Designing an antibody Fv against bacterial acylphosphatase

The target was a bacterial acylphosphatase: MMSIHLNIKIYGLVQGVFFRATAKEKADSLSITGFAKNMPDGSVFIEVEGEKKNLDKFVKWCHIGPS

The starting Fv, with its heavy and light chains each numbered sequentially: VH: EVQLVQSGGGLVKPGGSLRLSCAASGITLSKYYMSWVRQAPGKGLEWVSVIYLSGRTYYADSVKGRFTISRDNSKNTLYLQMNSLRAEDTAVYYCARGNNYGFGPIPLDYWGQGTLVTVSS VL: DIQMTQSPSSLSASVGDRVTITCRASQSIQKDLNWYQQKPGKAPKLLIYAASNLQSGVPSRFSGSGSETEFTLTISSLHPDDFATYYCQQSWAFHPYTFGQGTKVEIK

Predicted starting complex, target first:
Amino acid sequence: MMSIHLNIKIYGLVQGVFFRATAKEKADSLSITGFAKNMPDGSVFIEVEGEKKNLDKFVKWCHIGPS
Amino acid sequence: EVQLVQSGGGLVKPGGSLRLSCAASGITLSKYYMSWVRQAPGKGLEWVSVIYLSGRTYYADSVKGRFTISRDNSKNTLYLQMNSLRAEDTAVYYCARGNNYGFGPIPLDYWGQGTLVTVSS
Amino acid sequence: DIQMTQSPSSLSASVGDRVTITCRASQSIQKDLNWYQQKPGKAPKLLIYAASNLQSGVPSRFSGSGSETEFTLTISSLHPDDFATYYCQQSWAFHPYTFGQGTKVEIK
Repeated sequence: MMSIHLNIKIYGLVQGVFFRATAKEKADSLSITGFAKNMPDGSVFIEVEGEKKNLDKFVKWCHIGPS
Repeated sequence: EVQLVQSGGGLVKPGGSLRLSCAASGITLSKYYMSWVRQAPGKGLEWVSVIYLSGRTYYADSVKGRFTISRDNSKNTLYLQMNSLRAEDTAVYYCARGNNYGFGPIPLDYWGQGTLVTVSS
Repeated sequence: DIQMTQSPSSLSASVGDRVTITCRASQSIQKDLNWYQQKPGKAPKLLIYAASNLQSGVPSRFSGSGSETEFTLTISSLHPDDFATYYCQQSWAFHPYTFGQGTKVEIK
């Protein structure tokens, strides 16, 4: 009973396949599942599920960004 | 060995209800995305509903408000409660396991044998 | 919703033929495309996941390619066991999933 669900919406200059590909690699490394899509308003929408500790690391990564 | 054994189908009149069951062995259902997919006679596959690891649920627009997906973790069984059935709901219903192959490509890698639901006067 | 369009809707082929089935998505789905085989009276069987990865136990004559909006399933040399209906399915948006309308491969 450790899997939780997060919806994440990221605003700013994050665009294209670069961010989504990097997010996929990060999620895979944390053994979490989900998907990401570019929204018409320029944001990225992400649905993820997994153990809370791993989702917390993923959310922290999203705040910091790839660079 | 993973098995998904389905039951609960049959003939029902329009407006009626049925509950489909999908009992799993060889896996713990709550660790996977579980879906219902249907196929009308002579037609293609149509996704119906999914339940996520967290218990979050989603439905195709055609069944929203009438069908409810659920699971009972103690019985390792997936359910589809179908209410207000219509002739258009006549189909073979499959339960299927969505396996986590990473972020995004979550294929349906195991399928139950299918259960026929016929909605007819 | 993401629309998936297969072509052709059906084809006739002989044992030994090379068969190619095309699937087009209404928007980019990167490589989140799966292929299934279905024989009459049977449940679908996963063949290819993530556009190009062969599922365990599937013969190597099956292959998949493509990305973004255009994908192909290829059977390099058709066997009698391959006469079936084939479906593509996007798993980019886990809800709703969408399938192509199917391609029936028949014996010539």

All structures and outcomes here came from computational prediction, not measurement, and may not reflect real binding.

1. The first trial put asparagine in place of heavy Tyr52, Ser54 and Gly104. On the target, Tyr52 had packed against His5 and Glu49 and hydrogen-bonded to Glu47, Ser54 had touched Ile4 and bonded to Glu49, and Gly104 had paired backbone to backbone with Gly34. Introducing these mutations lowered the predicted affinity, and the starting design remained the running best. No reliable pose emerged. Asparagine can hydrogen-bond but lacks tyrosine's reach and flat surface, which may have mattered, although the three effects could not be separated.

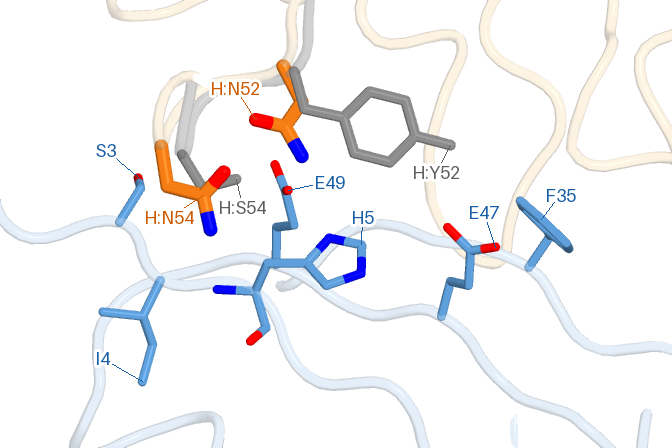
Asparagine in place of heavy Tyr52 and Ser54, laid onto the earlier pose near target Ile4, His5, Glu47 and Glu49, with old side chains gray, new ones orange and target residues blue. In every panel, a dashed line is a polar contact in that particular model; the discussion ignores those that don't recur across predictions.

2. Next came isoleucine in place of heavy Tyr33, glycine in place of heavy Leu53 and leucine in place of heavy Asn100. Tyr33 and Asn100 had both rested on target Thr33, Asn100 with a hydrogen bond, while the Leu53 backbone had bonded to target Glu49. Set against the running best, the variant was predicted to bind less well. It could not be placed with confidence. Removing both polar side chains beside the threonine, or loosening CDR-H2 with a glycine, might have been responsible.

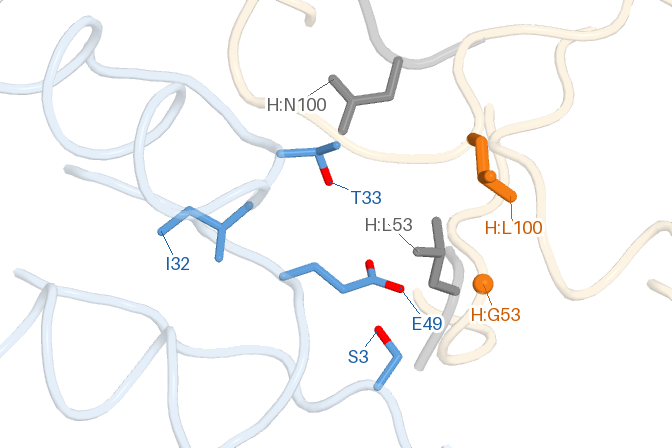
Glycine in place of heavy Leu53 and leucine in place of heavy Asn100, with target Ser3, Ile32, Thr33 and Glu49.

3. This trial put tyrosine in place of light Trp92, a CDR-L3 residue that had lain against target Arg20 and Lys37. The modelled interaction was reinforced, and the variant became the running best. Tyrosine kept the Lys37 contact and hydrogen-bonded to the backbone of target Asn38, while heavy Tyr52 gained packing on target Glu47 and light Phe94 on target Gly34. The likely advantage was a ring that could still cover the lysine's aliphatic stem while offering a hydroxyl at its tip.

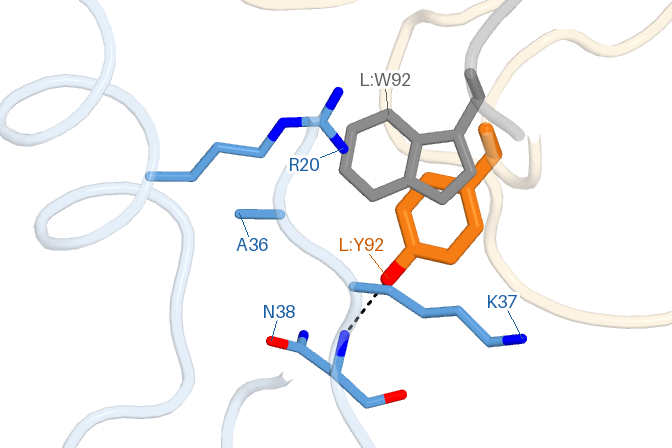
Tyrosine in place of light Trp92, with target Arg20, Ala36, Lys37 and Asn38.

4. Glutamate went in place of heavy Tyr52 and valine in place of heavy Ile106. The tyrosine had covered target His5, Glu47 and Glu49, whereas the isoleucine had only grazed target Thr33. The computed effect on binding was unfavorable, and no dependable pose was found. A carboxylate beside the target's glutamates would probably be repelled, though the valine was never tested separately.

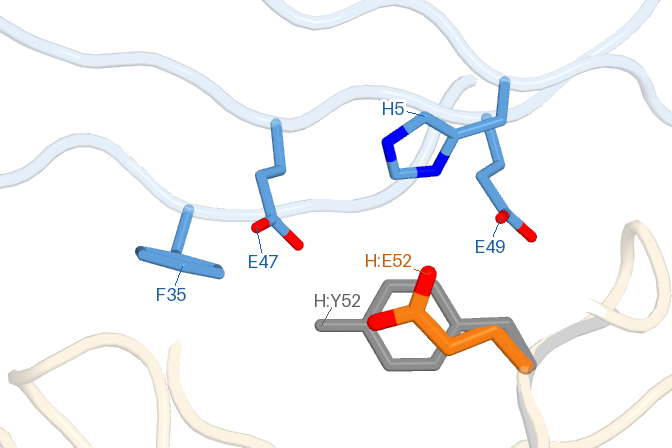
Glutamate in place of heavy Tyr52, laid onto the earlier pose near target His5, Phe35, Glu47 and Glu49.

5. Arginine was tried in place of light His95, which had hydrogen-bonded to target Glu47. The mutation was predicted to be about neutral for binding and was not kept. Arginine made a salt bridge to Glu47, and heavy Phe103 reached target Phe58. However, heavy Tyr52 stopped packing on that glutamate, and the Phe103 backbone lost its bonds to target Lys24 and Asp28. The gains and losses may simply have cancelled.

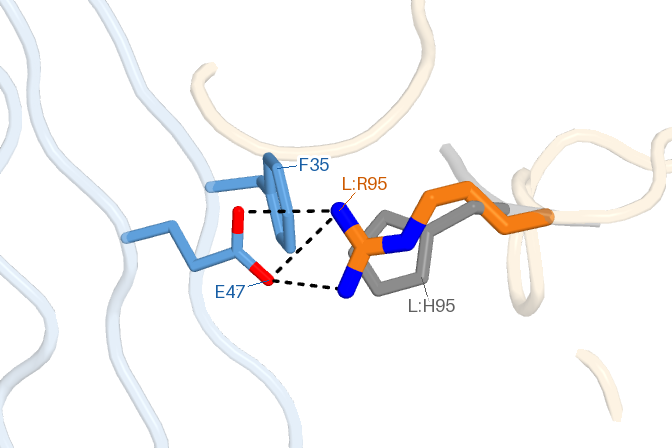
Arginine in place of light His95, with target Phe35 and Glu47.

6. The heavy chain received histidine in place of Tyr33, lysine in place of Arg56 and arginine in place of Ile106. Tyr33 had packed on target Thr33, Ile106 had brushed it, and Arg56 had leaned on target His5. Together the mutations sharply lowered the predicted affinity, leaving no credible pose. A smaller ring and a bulky new charge near the same threonine were plausible causes, but neither was isolated.

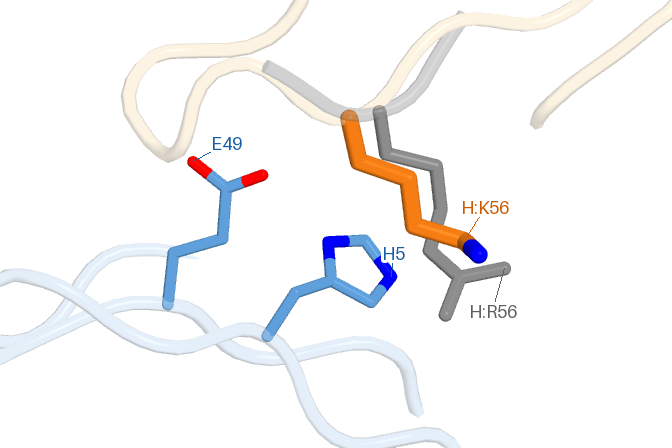
Lysine in place of heavy Arg56, with target His5 and Glu49.

7. This trial combined isoleucine in place of heavy Tyr52, lysine in place of heavy Arg56 and aspartate in place of light Ser91. Tyr52 had spanned target His5, Glu47 and Glu49, Arg56 had touched His5, and Ser91 had no lasting contact. Predicted binding was inferior to that of the running best. The pose shifted, with Ile52 on target Phe45 and Glu47, Lys56 making no persistent contact, and the Asp91 backbone bonded to target Lys37. Heavy Tyr33 moved from target Thr33 to Phe35 and Glu47, and the heavy Leu53 backbone let go of target Glu49. The original CDR-H2 side chains may have helped to hold the Fv in register on the target's strands.

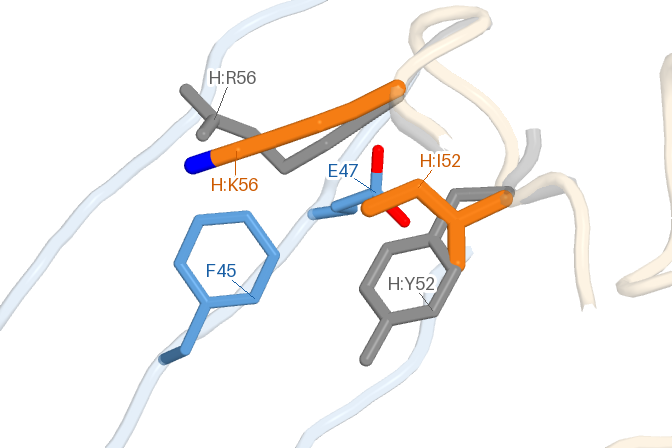
Isoleucine in place of heavy Tyr52 and lysine in place of heavy Arg56, with the old binder laid onto the new pose near target Phe45 and Glu47.

8. Glutamine went in place of light Tyr92 and tyrosine in place of light His95. The old residues had engaged target Lys37 and the Asn38 backbone, and target Glu47, respectively. The modelled interaction was undermined. Gln92 only skimmed target Phe35, Tyr95 found no consistent partner, and light Gln30 lost its packing on target Arg20. Neither replacement took over its predecessor's contacts, which probably explained the decline.

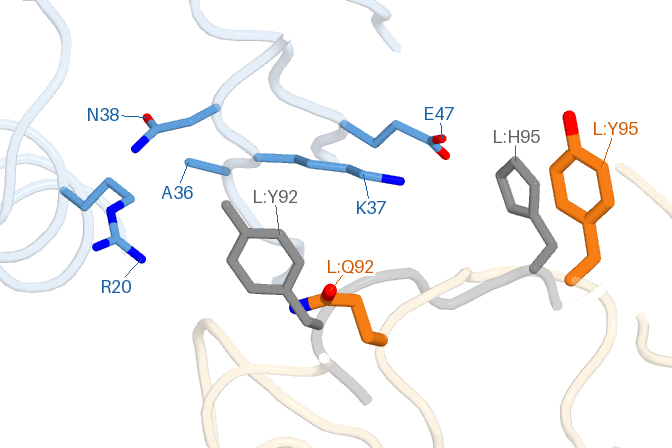
Glutamine in place of light Tyr92 and tyrosine in place of light His95, with target Arg20, Ala36, Lys37, Asn38 and Glu47.

9. Proline was tried in place of heavy Phe103. This CDR-H3 ring had sat between the target's helix, at Lys24 and Ala27, and its strands, at Thr33 through Ala36, Ile46 and Val48, with its backbone bonded to target Lys24 and Asp28. The predicted effect was strongly unfavorable, and the pose became uncertain. Proline would presumably leave this largely hydrophobic pocket unfilled while also constraining the loop.

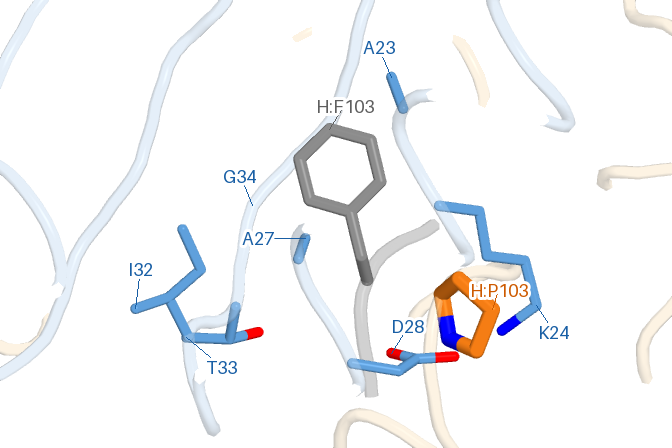
Proline in place of heavy Phe103, laid onto the earlier pose near target Ala23, Lys24, Ala27, Asp28, Thr33 and Gly34.

10. Leucine then went in place of heavy Phe103, in the same pocket. It was computed to be destabilizing for binding, though less so than proline. Leucine kept much of the packing and touched target Ala23, but missed Thr33 and Val48. The loop's hydrogen bonds rearranged, with heavy Asn100 and Gly102 taking over target Gly34 from heavy Gly104, and heavy Tyr52 lost its hold on target Glu47. Hydrophobicity alone was apparently not enough, and the larger, flatter ring seemed the better fit.

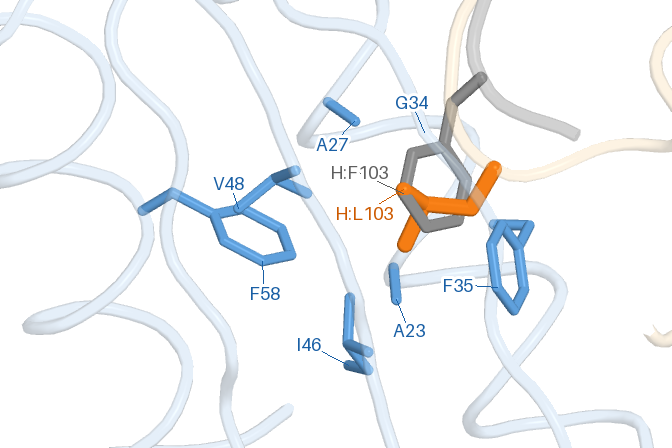
Leucine in place of heavy Phe103, with target Ala23, Ala27, Gly34, Phe35, Ile46 and Val48.

11. This trial put leucine in place of heavy Tyr33, the CDR-H1 residue resting on target Thr33. That mutation alone greatly lowered the predicted affinity, and no trustworthy pose remained. So modest a contact did not explain so large a loss. The ring may also have supported the neighboring binder loops.

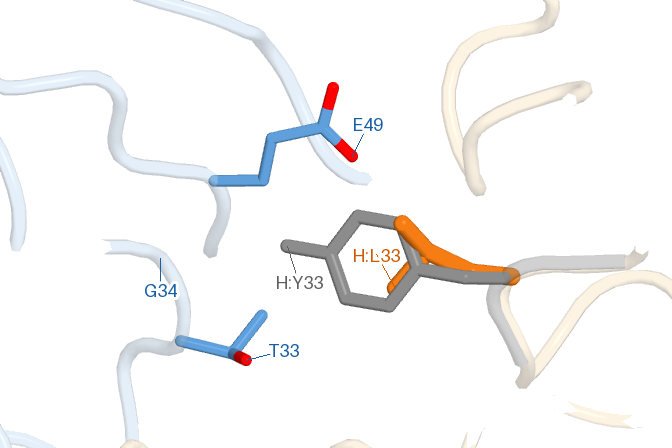
Leucine in place of heavy Tyr33, laid onto the earlier pose near target Thr33, Gly34 and Glu49.

12. The light chain received aspartate in place of Gln30 and valine in place of Ala93. The glutamine had packed against and hydrogen-bonded to target Arg20, and the alanine had just reached target Lys37. Predicted binding was superior, and both mutations entered the running best. Asp30 formed a salt bridge with Arg20, and Val93 packed on target Phe35 and Lys37. Charge pairing and added nonpolar surface could each have helped, but their shares were unknown.

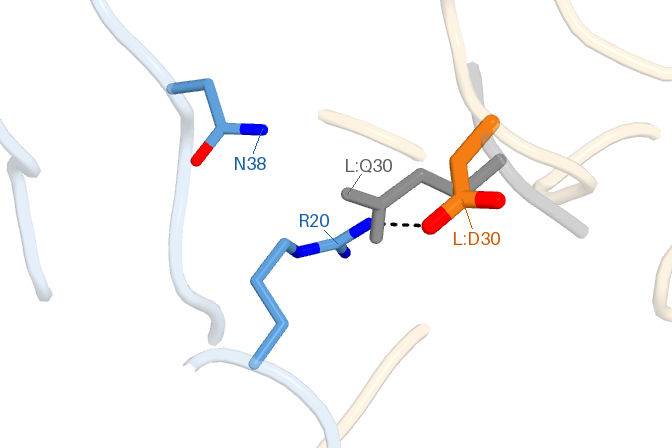
Aspartate in place of light Gln30, with target Arg20 and Asn38.

13. Proline went in place of heavy Gly104 and leucine in place of light Phe94. The glycine had bonded to the backbone of target Gly34, and the phenylalanine had covered target Gly34 and Phe35. The modelled interaction was essentially undisturbed, and the running best stood. Pro104 lightly touched target Arg20, Gly34 and Phe35, and Leu94 kept only Phe35. The backbone bonds of heavy Gly104 and Phe103 disappeared, so they were either dispensable or offset, perhaps by a stiffer loop.

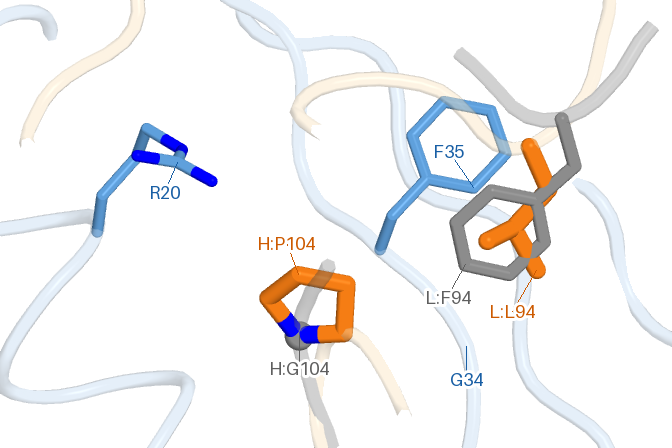
Leucine in place of light Phe94 and proline in place of heavy Gly104, with target Arg20, Gly34 and Phe35.

14. Phenylalanine went in place of both heavy Tyr33 and light Tyr92, with glutamine in place of heavy Arg56. By now Tyr33 was hydrogen-bonded to target Thr33, Tyr92 lay on target Arg20 and Lys37 while bonding to the Asn38 backbone, and Arg56 still touched target His5. The computed effect was unfavorable. Gln56 kept His5, which also gained a hydrogen bond from heavy Tyr58, but Phe33 only grazed target Thr33 and Glu49, and Phe92 retained just Lys37. The missing hydroxyls were a likely cause, though no mutation was isolated.

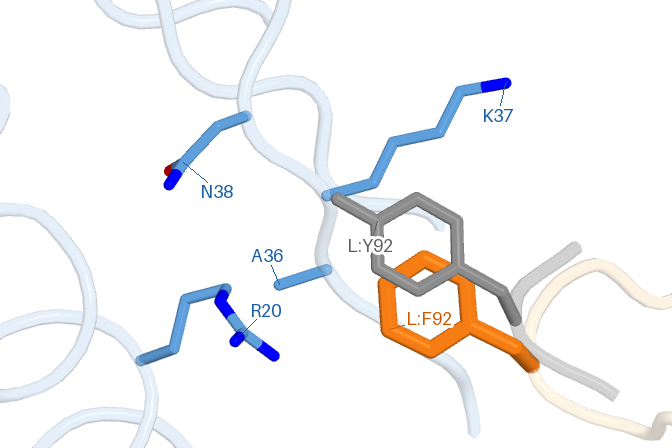
Phenylalanine in place of light Tyr92, with target Arg20, Ala36, Lys37 and Asn38.

15. This trial combined proline in place of heavy Gly104, leucine in place of light Phe94 and arginine in place of light His95. The old residues had contacted the target at the Gly34 backbone, at Gly34 and Phe35, and at Glu47, respectively. The combination was predicted to stabilize binding and became the running best. Arg95 made its salt bridge to Glu47, Leu94 covered both Gly34 and Phe35, and Pro104 again made only glancing contact. The heavy Gly102 backbone bonded to target Thr33 and Gly34, while heavy Tyr33 lost its hydrogen bond. Only the arginine distinguished this variant from trial 13, yet it had been neutral in trial 5, so its benefit apparently depended on the surrounding mutations.

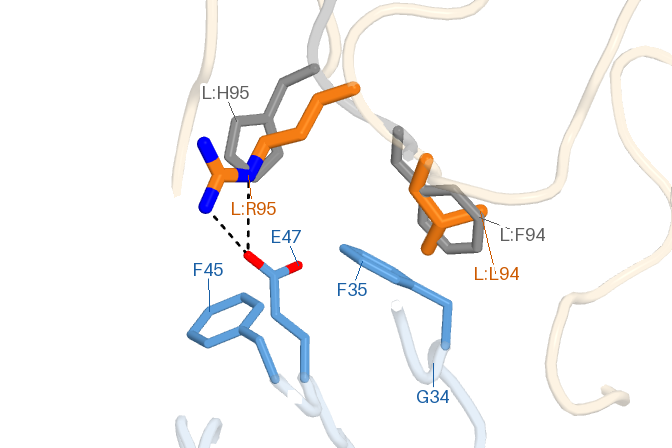
Leucine in place of light Phe94 and arginine in place of light His95, with target Gly34, Phe35, Phe45 and Glu47.

The best design overall came from trial 15 and carried heavy Pro104 with light Asp30, Tyr92, Val93, Leu94 and Arg95. It was predicted to bind far better than the starting Fv, although its interface was modelled with only moderate confidence.

Its sequence was: VH: EVQLVQSGGGLVKPGGSLRLSCAASGITLSKYYMSWVRQAPGKGLEWVSVIYLSGRTYYADSVKGRFTISRDNSKNTLYLQMNSLRAEDTAVYYCARGNNYGFPPIPLDYWGQGTLVTVSS VL: DIQMTQSPSSLSASVGDRVTITCRASQSIDKDLNWYQQKPGKAPKLLIYAASNLQSGVPSRFSGSGSETEFTLTISSLHPDDFATYYCQQSYVLRPYTFGQGTKVEIK

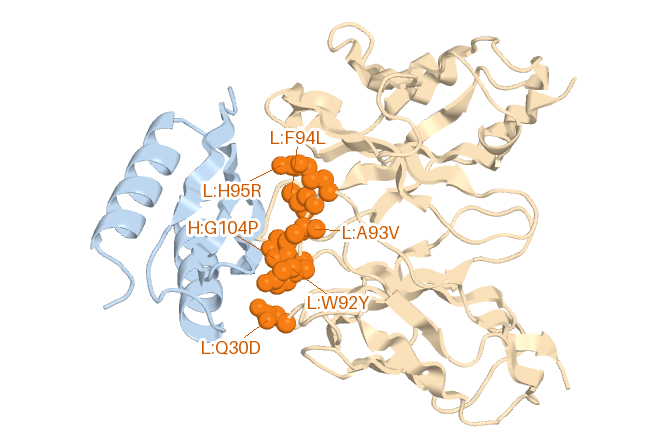
The final complex, with the target pale blue, the binder pale orange and side chains that differ from the start as orange spheres.

For this target, the predictions favored phenylalanine at heavy 103 to fill the pocket between helix and strands, tyrosine at heavy 33 against target Thr33, and heavy Tyr52 and Ser54 hydrogen-bonding to target Glu47 and Glu49. On the light chain they favored complementary charges, with Asp30 and Asp32 facing target Arg20 and, in the final context, Arg95 facing target Glu47. They also favored tyrosine at light 92 to reach the target's Asn38 backbone, and nonpolar side chains at light 93 and 94 over target Phe35. They argued against smaller aliphatic residues at heavy 33 or 103 and, less directly because other mutations came along, against an acid beside the target's glutamates or removing the tyrosine hydroxyls.